Engineer: A phenylalanine stands out from a helix near the start of our target, a HEPN domain-containing protein from Alphaproteobacteria. Facing it is an 80-residue helical minibinder.

Target sequence: MINNSEQFEIEIILSYLNSNSEKIFNEIILAKKNNMWATIIVFSLTILDNIFHQDDTDDLVDGLELNNIKYSKDISWLRKKRNEILHYENSENDESIGFFNDEDLKKDSFKAYDILCKNLIKLHKSRNI

Starting binder: AIEEAERVAEEVAESLEDPSVSLNTNKDLLYELYKKLDEAEAAADSEEEEEEIAALKKRADRLLPAFLRKMRRRRAERRR

Co-folded model of the target and the binder:
């Protein structure tokens, strides 16, 4: 649910920060067209984690905004969902047995994509240059 | 709205080929182009207008890589 100018902002910040993340974002777009819901969730966090752990990100964007995003509830939720997909500890609880149904994965994938895009736009607006 | 987006698209294309135009100016013009596309989509009232907007979107998407290459090149030069 992003408009054309938001799409432009996302392309700018991805190319500015990390071109490998730009490639992964293109894979997310392809995954959306092919209803690959789990892929969207996993790759959305992958992009954000690559940005969070890149050595020079603090030089490129505002460090307070970066930390606010990194430790937000949205990122915690996204990390939980990615972990549920990639599999669990051997002592997993009943929730891990509740298998993915397509509707729940689709809903989670939309939220994951929203979290990704919203935070990329925040980073774009927080650029130091 | 569609006519304004077409004018901005031409200005973007010319600005990207002109080495005297700054990277920030290229960026601002491209942003304006995508913003004009948003406005045109909101105002679109016919299938014909929607097709014209889609064609302009494709043109913008072809111009964007040229700008991204310029931006990456400048960033690489500054890292040296």
């Amino acid at each position: 649910m992003i408009n054309n100018s938001e799409q432009f902002e996302i392309e700018i910040i991805l190319s500015y920060l990390n071109s490998n993340s730009e490639k992964i974002f293109n894979e997310i777009i392809l995954a959306k067209k092919n209803n690959m819901w789990a892929t969207i969730i996993v790759f959305s966090l992958t992009i954000l984690d690559n940005i969070f752990h890149q050595d020079d990100t603090d030089d490129l964007v505002d460090g307070l905004e970066l930390n606010n995003i990194k430790y937000s509830k949205d990122i915690s939720w996204l990390r939980k969902k990615r972990n549920e997909i990639l599999h669990y500890e051997n002592s997993e609880n009943d929730e891990s047995i509740g298998f993915f149904n397509d509707e729940d994965l689709k809903k989670d994938s939309f939220k994951a994509y929203d979290i990704l895009c919203k935070n990329l736009i925040k980073l774009h607006k927080s650029r130091n240059i | 709205a569609i006519e304004e987006a077409e004018r901005v698209a031409e200005e973007v294309a010319e600005s990207l080929e002109d080495p005297s135009v700054s990277l920030n100016t290229n960026k601002d013009l491209l942003y304006e182009l995508y913003k004009k596309l948003d406005e045109a989509e909101a105002a679109a009232d016919s299938e014909e207008e929607e097709e014209e907007i889609a064609a302009l979107k494709k043109r913008a998407d072809r111009l964007l890589p040229a700008f991204l290459r310029k931006m990456r090149r400048r960033r690489a030069e500054r890292r040296r």

Analyst: That phenylalanine is the target's F8, and the binder's second and third helices lie around it. Every structure and outcome here is computed, not measured.

Engineer: The binder's L68, in helix 3, rests on the target's I12 and S15. Suppose L68F were introduced. What would happen to binding?

Analyst: It is predicted to weaken. The ring adds the target's E11, but the binder's L64 loses that residue, and its K57 loses the target's N4 and Q7. The extra bulk may unsettle the helix in this setting.

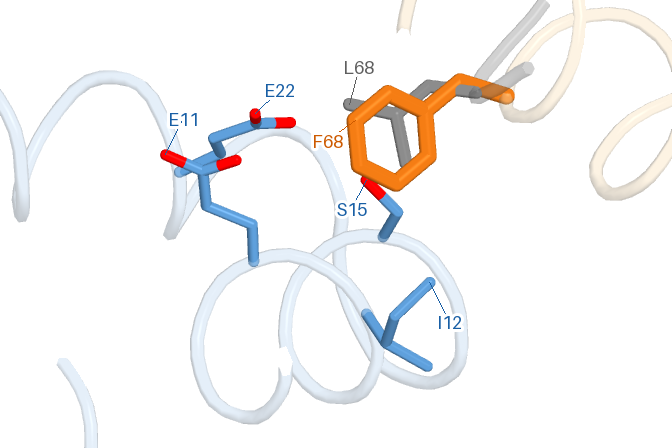
L68F beside the target's E11, I12 and S15, with the old side chain gray, the new one orange and target residues blue. Only one of the repeated predictions is pictured each time, with dashes for its possible hydrogen bonds; the text goes by what most predictions agree on, which may be fewer bonds.

Engineer: The binder's L30 touches the target's F8, D38 hydrogen-bonds to its N4 and S5, and R75 to its Y16 backbone. How do L30F, D38Y and R75K together change binding?

Analyst: They sharply erode predicted binding, leaving no reliable placement. Losing the aspartate's hydrogen bonds is a plausible cause, but the three changes can't be separated.

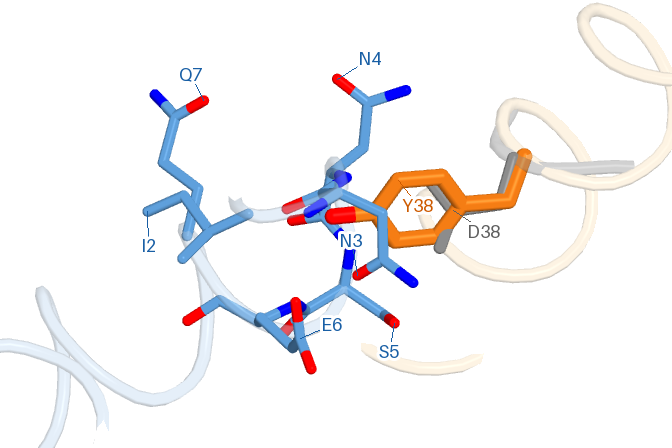
D38Y overlaid on the earlier pose, near the target's N3, N4 and S5.

Engineer: Does the binder do better with only L30R, replacing that helix 2 leucine against the target's F8?

Analyst: No, the prediction is far worse, with no dependable pose. A long, charged side chain probably suits this hydrophobic contact poorly.

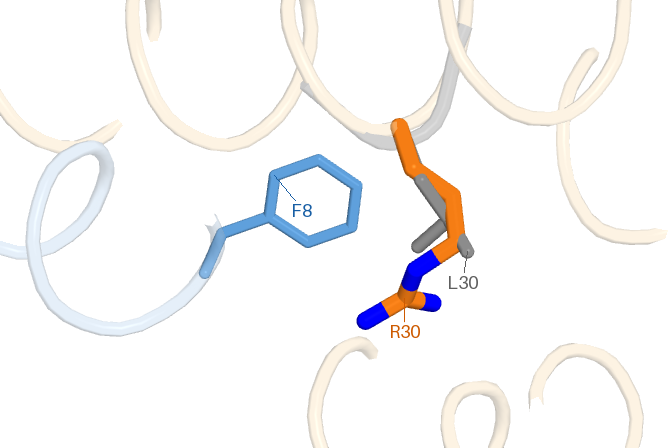
L30R overlaid on the earlier pose, beside the target's F8.

Engineer: The binder's K27, also in helix 2, touches the target's F8 and lies near its R127. Does K27Y improve or worsen binding?

Analyst: It improves predicted binding and becomes the running best. The tyrosine lies against the target's F8 and I12 and hydrogen-bonds to H124. It likely helps by covering nonpolar surface while removing a positive charge near R127.

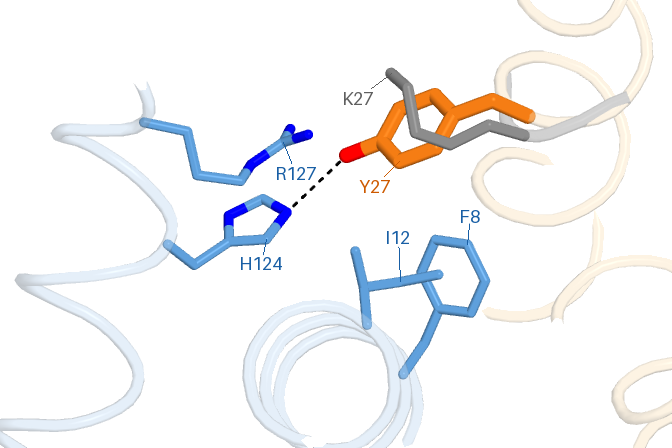
K27Y among the target's F8, I12, H124 and R127.

Engineer: The binder's L37 contacts the target's N4. Is the L37W design stronger or weaker than the running best?

Analyst: Weaker, as modelled. Tryptophan still touches N4, but the binder's K57 stops packing there, so the large ring may crowd its neighbor.

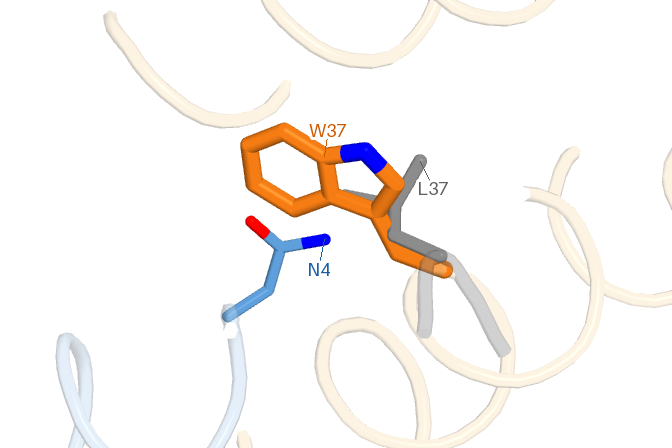
L37W next to the target's N4.

Engineer: In the running best, the binder's L68 only grazes the target's E11, I12, S15 and E22. What would L68S do?

Analyst: Binding would probably weaken. Serine merely brushes S15, and the binder's Y27 loses the target's I12, although the end of helix 3 gains contacts. A larger nonpolar residue here may support the surrounding packing.

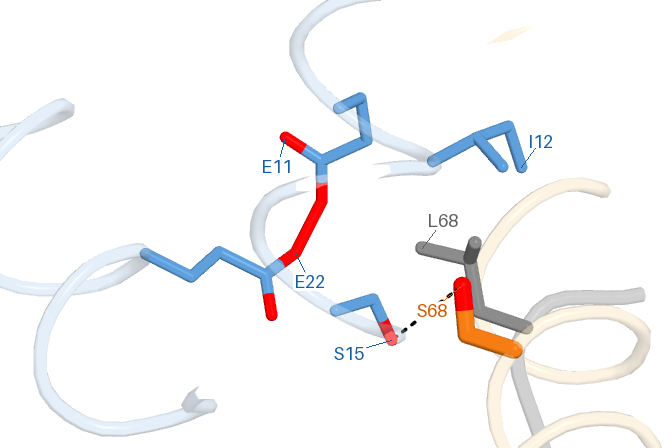
L68S with the target's E11, I12, S15 and E22.

Engineer: The binder's R75 packs against the target's Y16, hydrogen-bonds to its backbone and forms a salt bridge with the target's D56. How does R75Q change binding?

Analyst: It leaves predicted binding about as is, so we keep arginine. Glutamine preserves the Y16 contacts without the salt bridge, suggesting that the charge pair adds little.

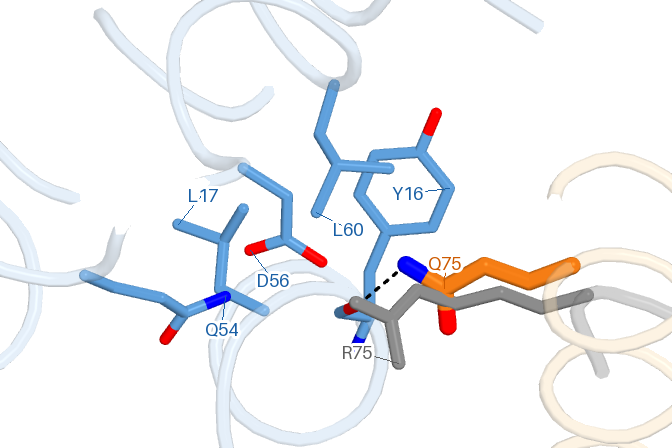
R75Q near the target's Y16 and D56.

Engineer: The binder's Y31 touches the target's F8 and hydrogen-bonds to E9, E51 has no steady contact, and L68 makes only glancing ones. Is binding better with Y31F, E51A and L68F?

Analyst: Yes, it is predicted to be better, and all three join K27Y in the running best. F31 gives up the hydrogen bond and covers the target's S5, F8 and E9. F68 settles on its I12 and S15, while A51 stays out of contact. Better nonpolar packing may explain the gain, but no single change can take credit, and L68F alone set the starting design back.

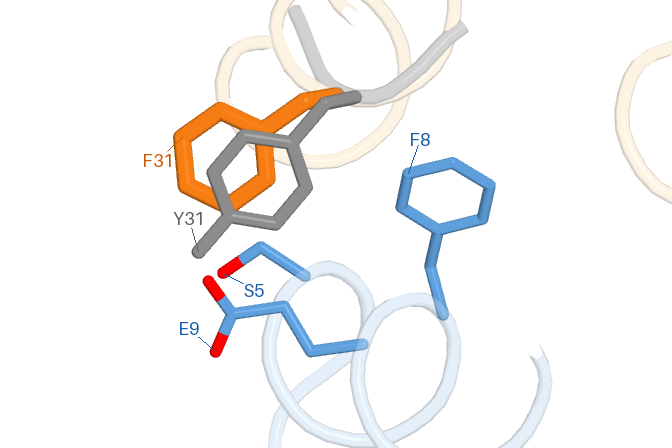
Y31F beside the target's S5, F8 and E9, with the old binder overlaid on the new pose.

Engineer: The binder's D28 now forms a salt bridge with the target's K125. Can you tell me whether D28E improves or worsens binding?

Analyst: It greatly worsens predicted binding. Glutamate keeps the charge but finds no steady partner. Its extra carbon probably puts the carboxylate out of position.

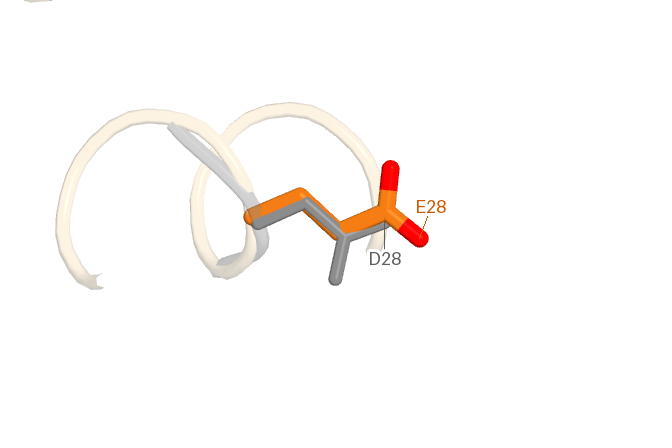
D28E, with the old binder overlaid on the new pose and no target residue close enough to draw.

Engineer: The binder's N24 hydrogen-bonds to the target's K125 backbone and N128, N26 has no steady contact, and Y34 lies on the target's N4, S5 and F8. Is a design with N24H, N26V and Y34E stronger or weaker?

Analyst: Much weaker in the prediction, with no trustworthy arrangement. Disturbing the hydrogen bonds or putting a charge against F8 could each be responsible.

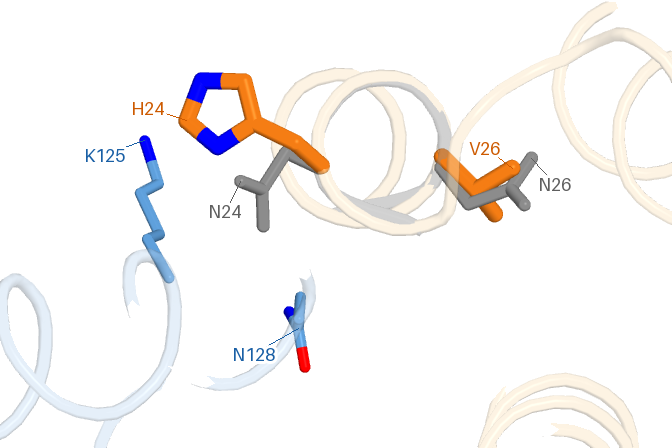
N24H and N26V overlaid on the earlier pose, with the target's K125 and N128.

Engineer: Suppose the binder's Y34, over the target's N4, S5 and F8, changed alone, as Y34H. What would happen?

Analyst: Probably little change in binding, so tyrosine stays. Histidine covers the same residues, and the binder's K57 loses its hydrogen bond to N4 while small contacts appear elsewhere. A smaller flat ring seems sufficient.

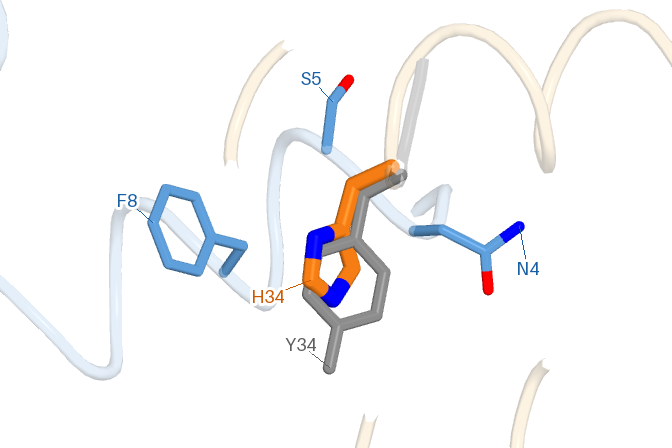
Y34H against the target's N4, S5 and F8.

Engineer: Alongside Y34, the binder's E41 and K57 both hydrogen-bond to the target's N4. How do Y34L, E41D and K57R change binding?

Analyst: They erode it in the model. Leucine keeps the tyrosine's partners, but D41 loses steady contact and R57 moves to the target's N3 backbone. The binder's D38 also loses its bond to the N4 backbone. A frayed network around N4 may explain it, though no one change is isolated.

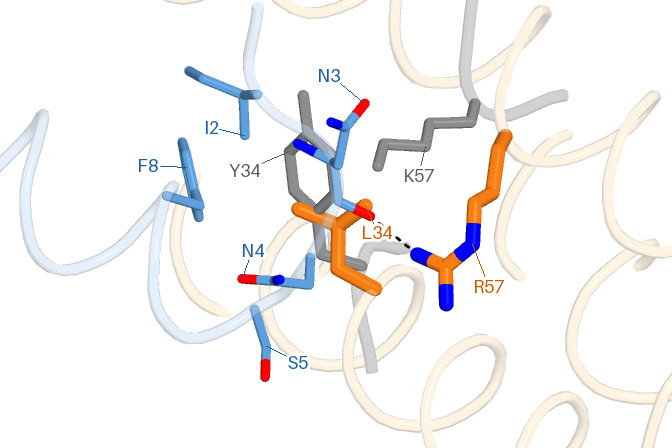
Y34L and K57R near the target's N3, N4, S5 and F8.

Engineer: The binder's L23 touches the target's N128, Y27 now spans its F8, I12, I121 and K125, and Y34 also meets F8. Is binding better with L23A, Y27Q and Y34E?

Analyst: No, it is predicted to be far worse, and the binder's position becomes uncertain. Replacing two rings beside F8 with polar groups is a likely cause, though L23A may contribute.

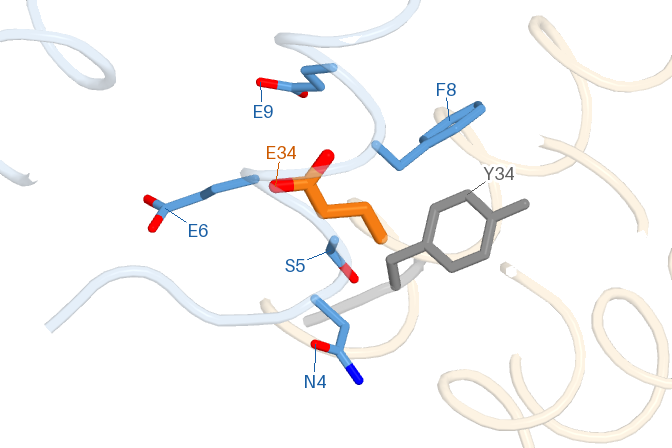
Y34E near the target's N4, S5, F8 and E9.

Engineer: Besides Y27 in that patch, the binder has M71 brushing the target's S15, H124 and N128, and R79 without a steady partner. Do Y27A, M71R and R79K improve or worsen binding?

Analyst: They worsen it greatly in the prediction, and no credible pose emerges. Alanine cannot fill the tyrosine's space, which fits the earlier gain from K27Y, but the other changes could share the blame.

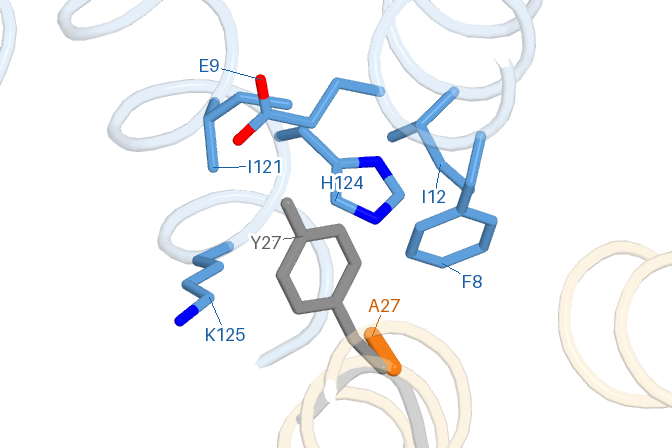
Y27A overlaid on the earlier pose, among the target's F8, I12, I121 and K125.

Engineer: The binder's F31 covers the target's S5, F8 and E9. Does F31I make a stronger binder or a weaker one?

Analyst: A far weaker one, as computed. Isoleucine touches the same residues, so the contacts don't explain it. Perhaps a branched side chain cannot match the fit of a flat ring.

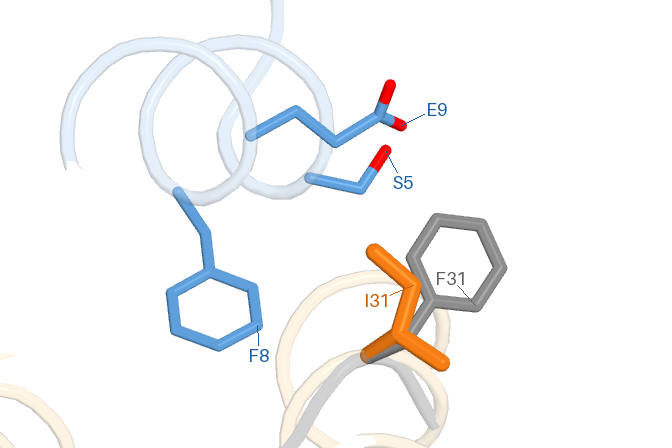
F31I beside the target's S5, F8 and E9, with the old binder overlaid on the new pose.

Engineer: The binder's L64, in helix 3, meets the target's F8 and E11. What would happen with L64V?

Analyst: Little change in binding is expected, and leucine stays. Valine keeps F8 but loses E11, and the binder's F31 loses the target's E9. Those outer contacts appear dispensable.

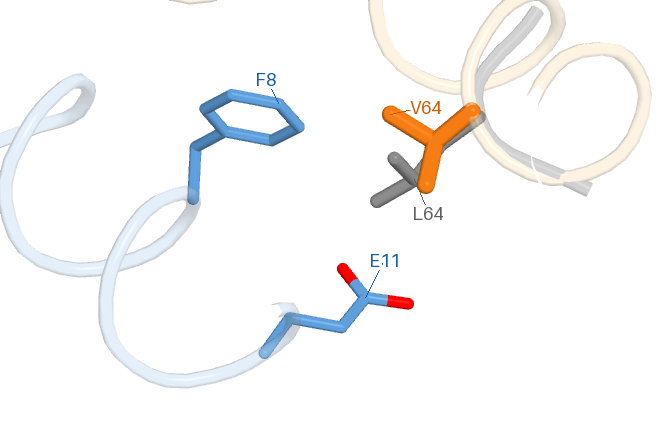
L64V with the target's F8 and E11.

Engineer: The binder's R79, near its C-terminus, has no lasting contact. How does R79M change binding?

Analyst: Predicted binding stays about the same, so it isn't kept. Methionine just skims the target's L60, and the binder's R78 picks up the target's I129. This end probably contributes little.

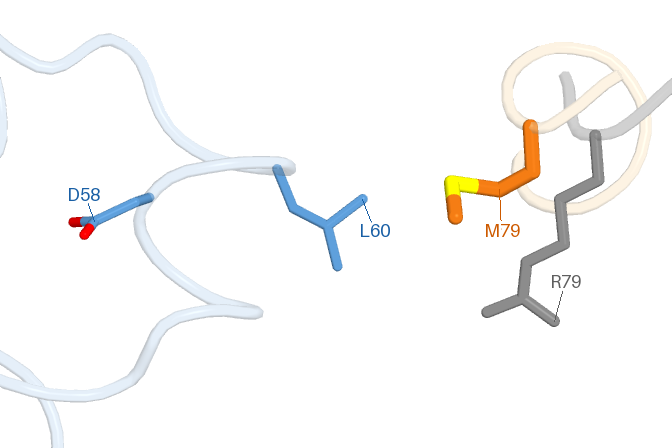
R79M near the target's D58 and L60.

Engineer: Which design comes out best, and what does this target want?

Analyst: The one with K27Y, Y31F, E51A and L68F, which is predicted to bind far better than the start.

Its sequence: AIEEAERVAEEVAESLEDPSVSLNTNYDLLFELYKKLDEAEAAADSEEEEAEIAALKKRADRLLPAFFRKMRRRRAERRR

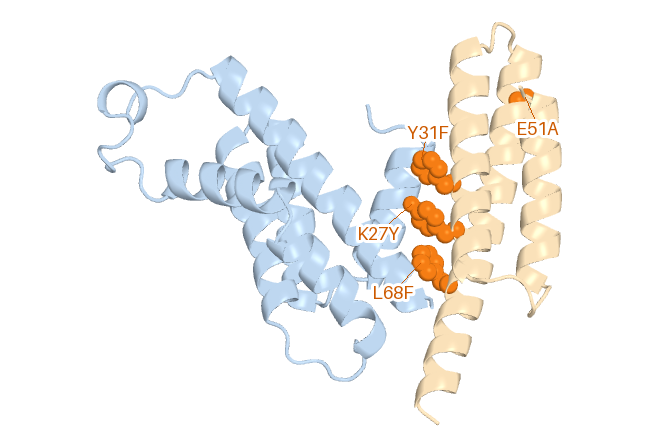
The final complex, with the target pale blue, the binder pale orange and side chains that differ from the start as orange spheres.

Analyst: The predictions favor a hydrophobic, ring-rich face around the target's F8 and I12. On the binder, that means tyrosine at 27, leucine at 30, an aromatic at 31, and tyrosine or histidine at 34. Leucine or valine serves at 64, with F67 and F68 against I12, though the benefit of F68 is seen only alongside other changes.

Polar contacts flank that face. The binder's D38, E41 and K57 hold the target's N4, while N24 and D28 meet its K125. Of these, only D28 is changed alone, and it favors the short aspartate. Binder positions 75 and 79 look tolerant. The predictions argue against arginine at 30, isoleucine at 31, tryptophan at 37, serine at 68, and combinations that strip the rings from around F8.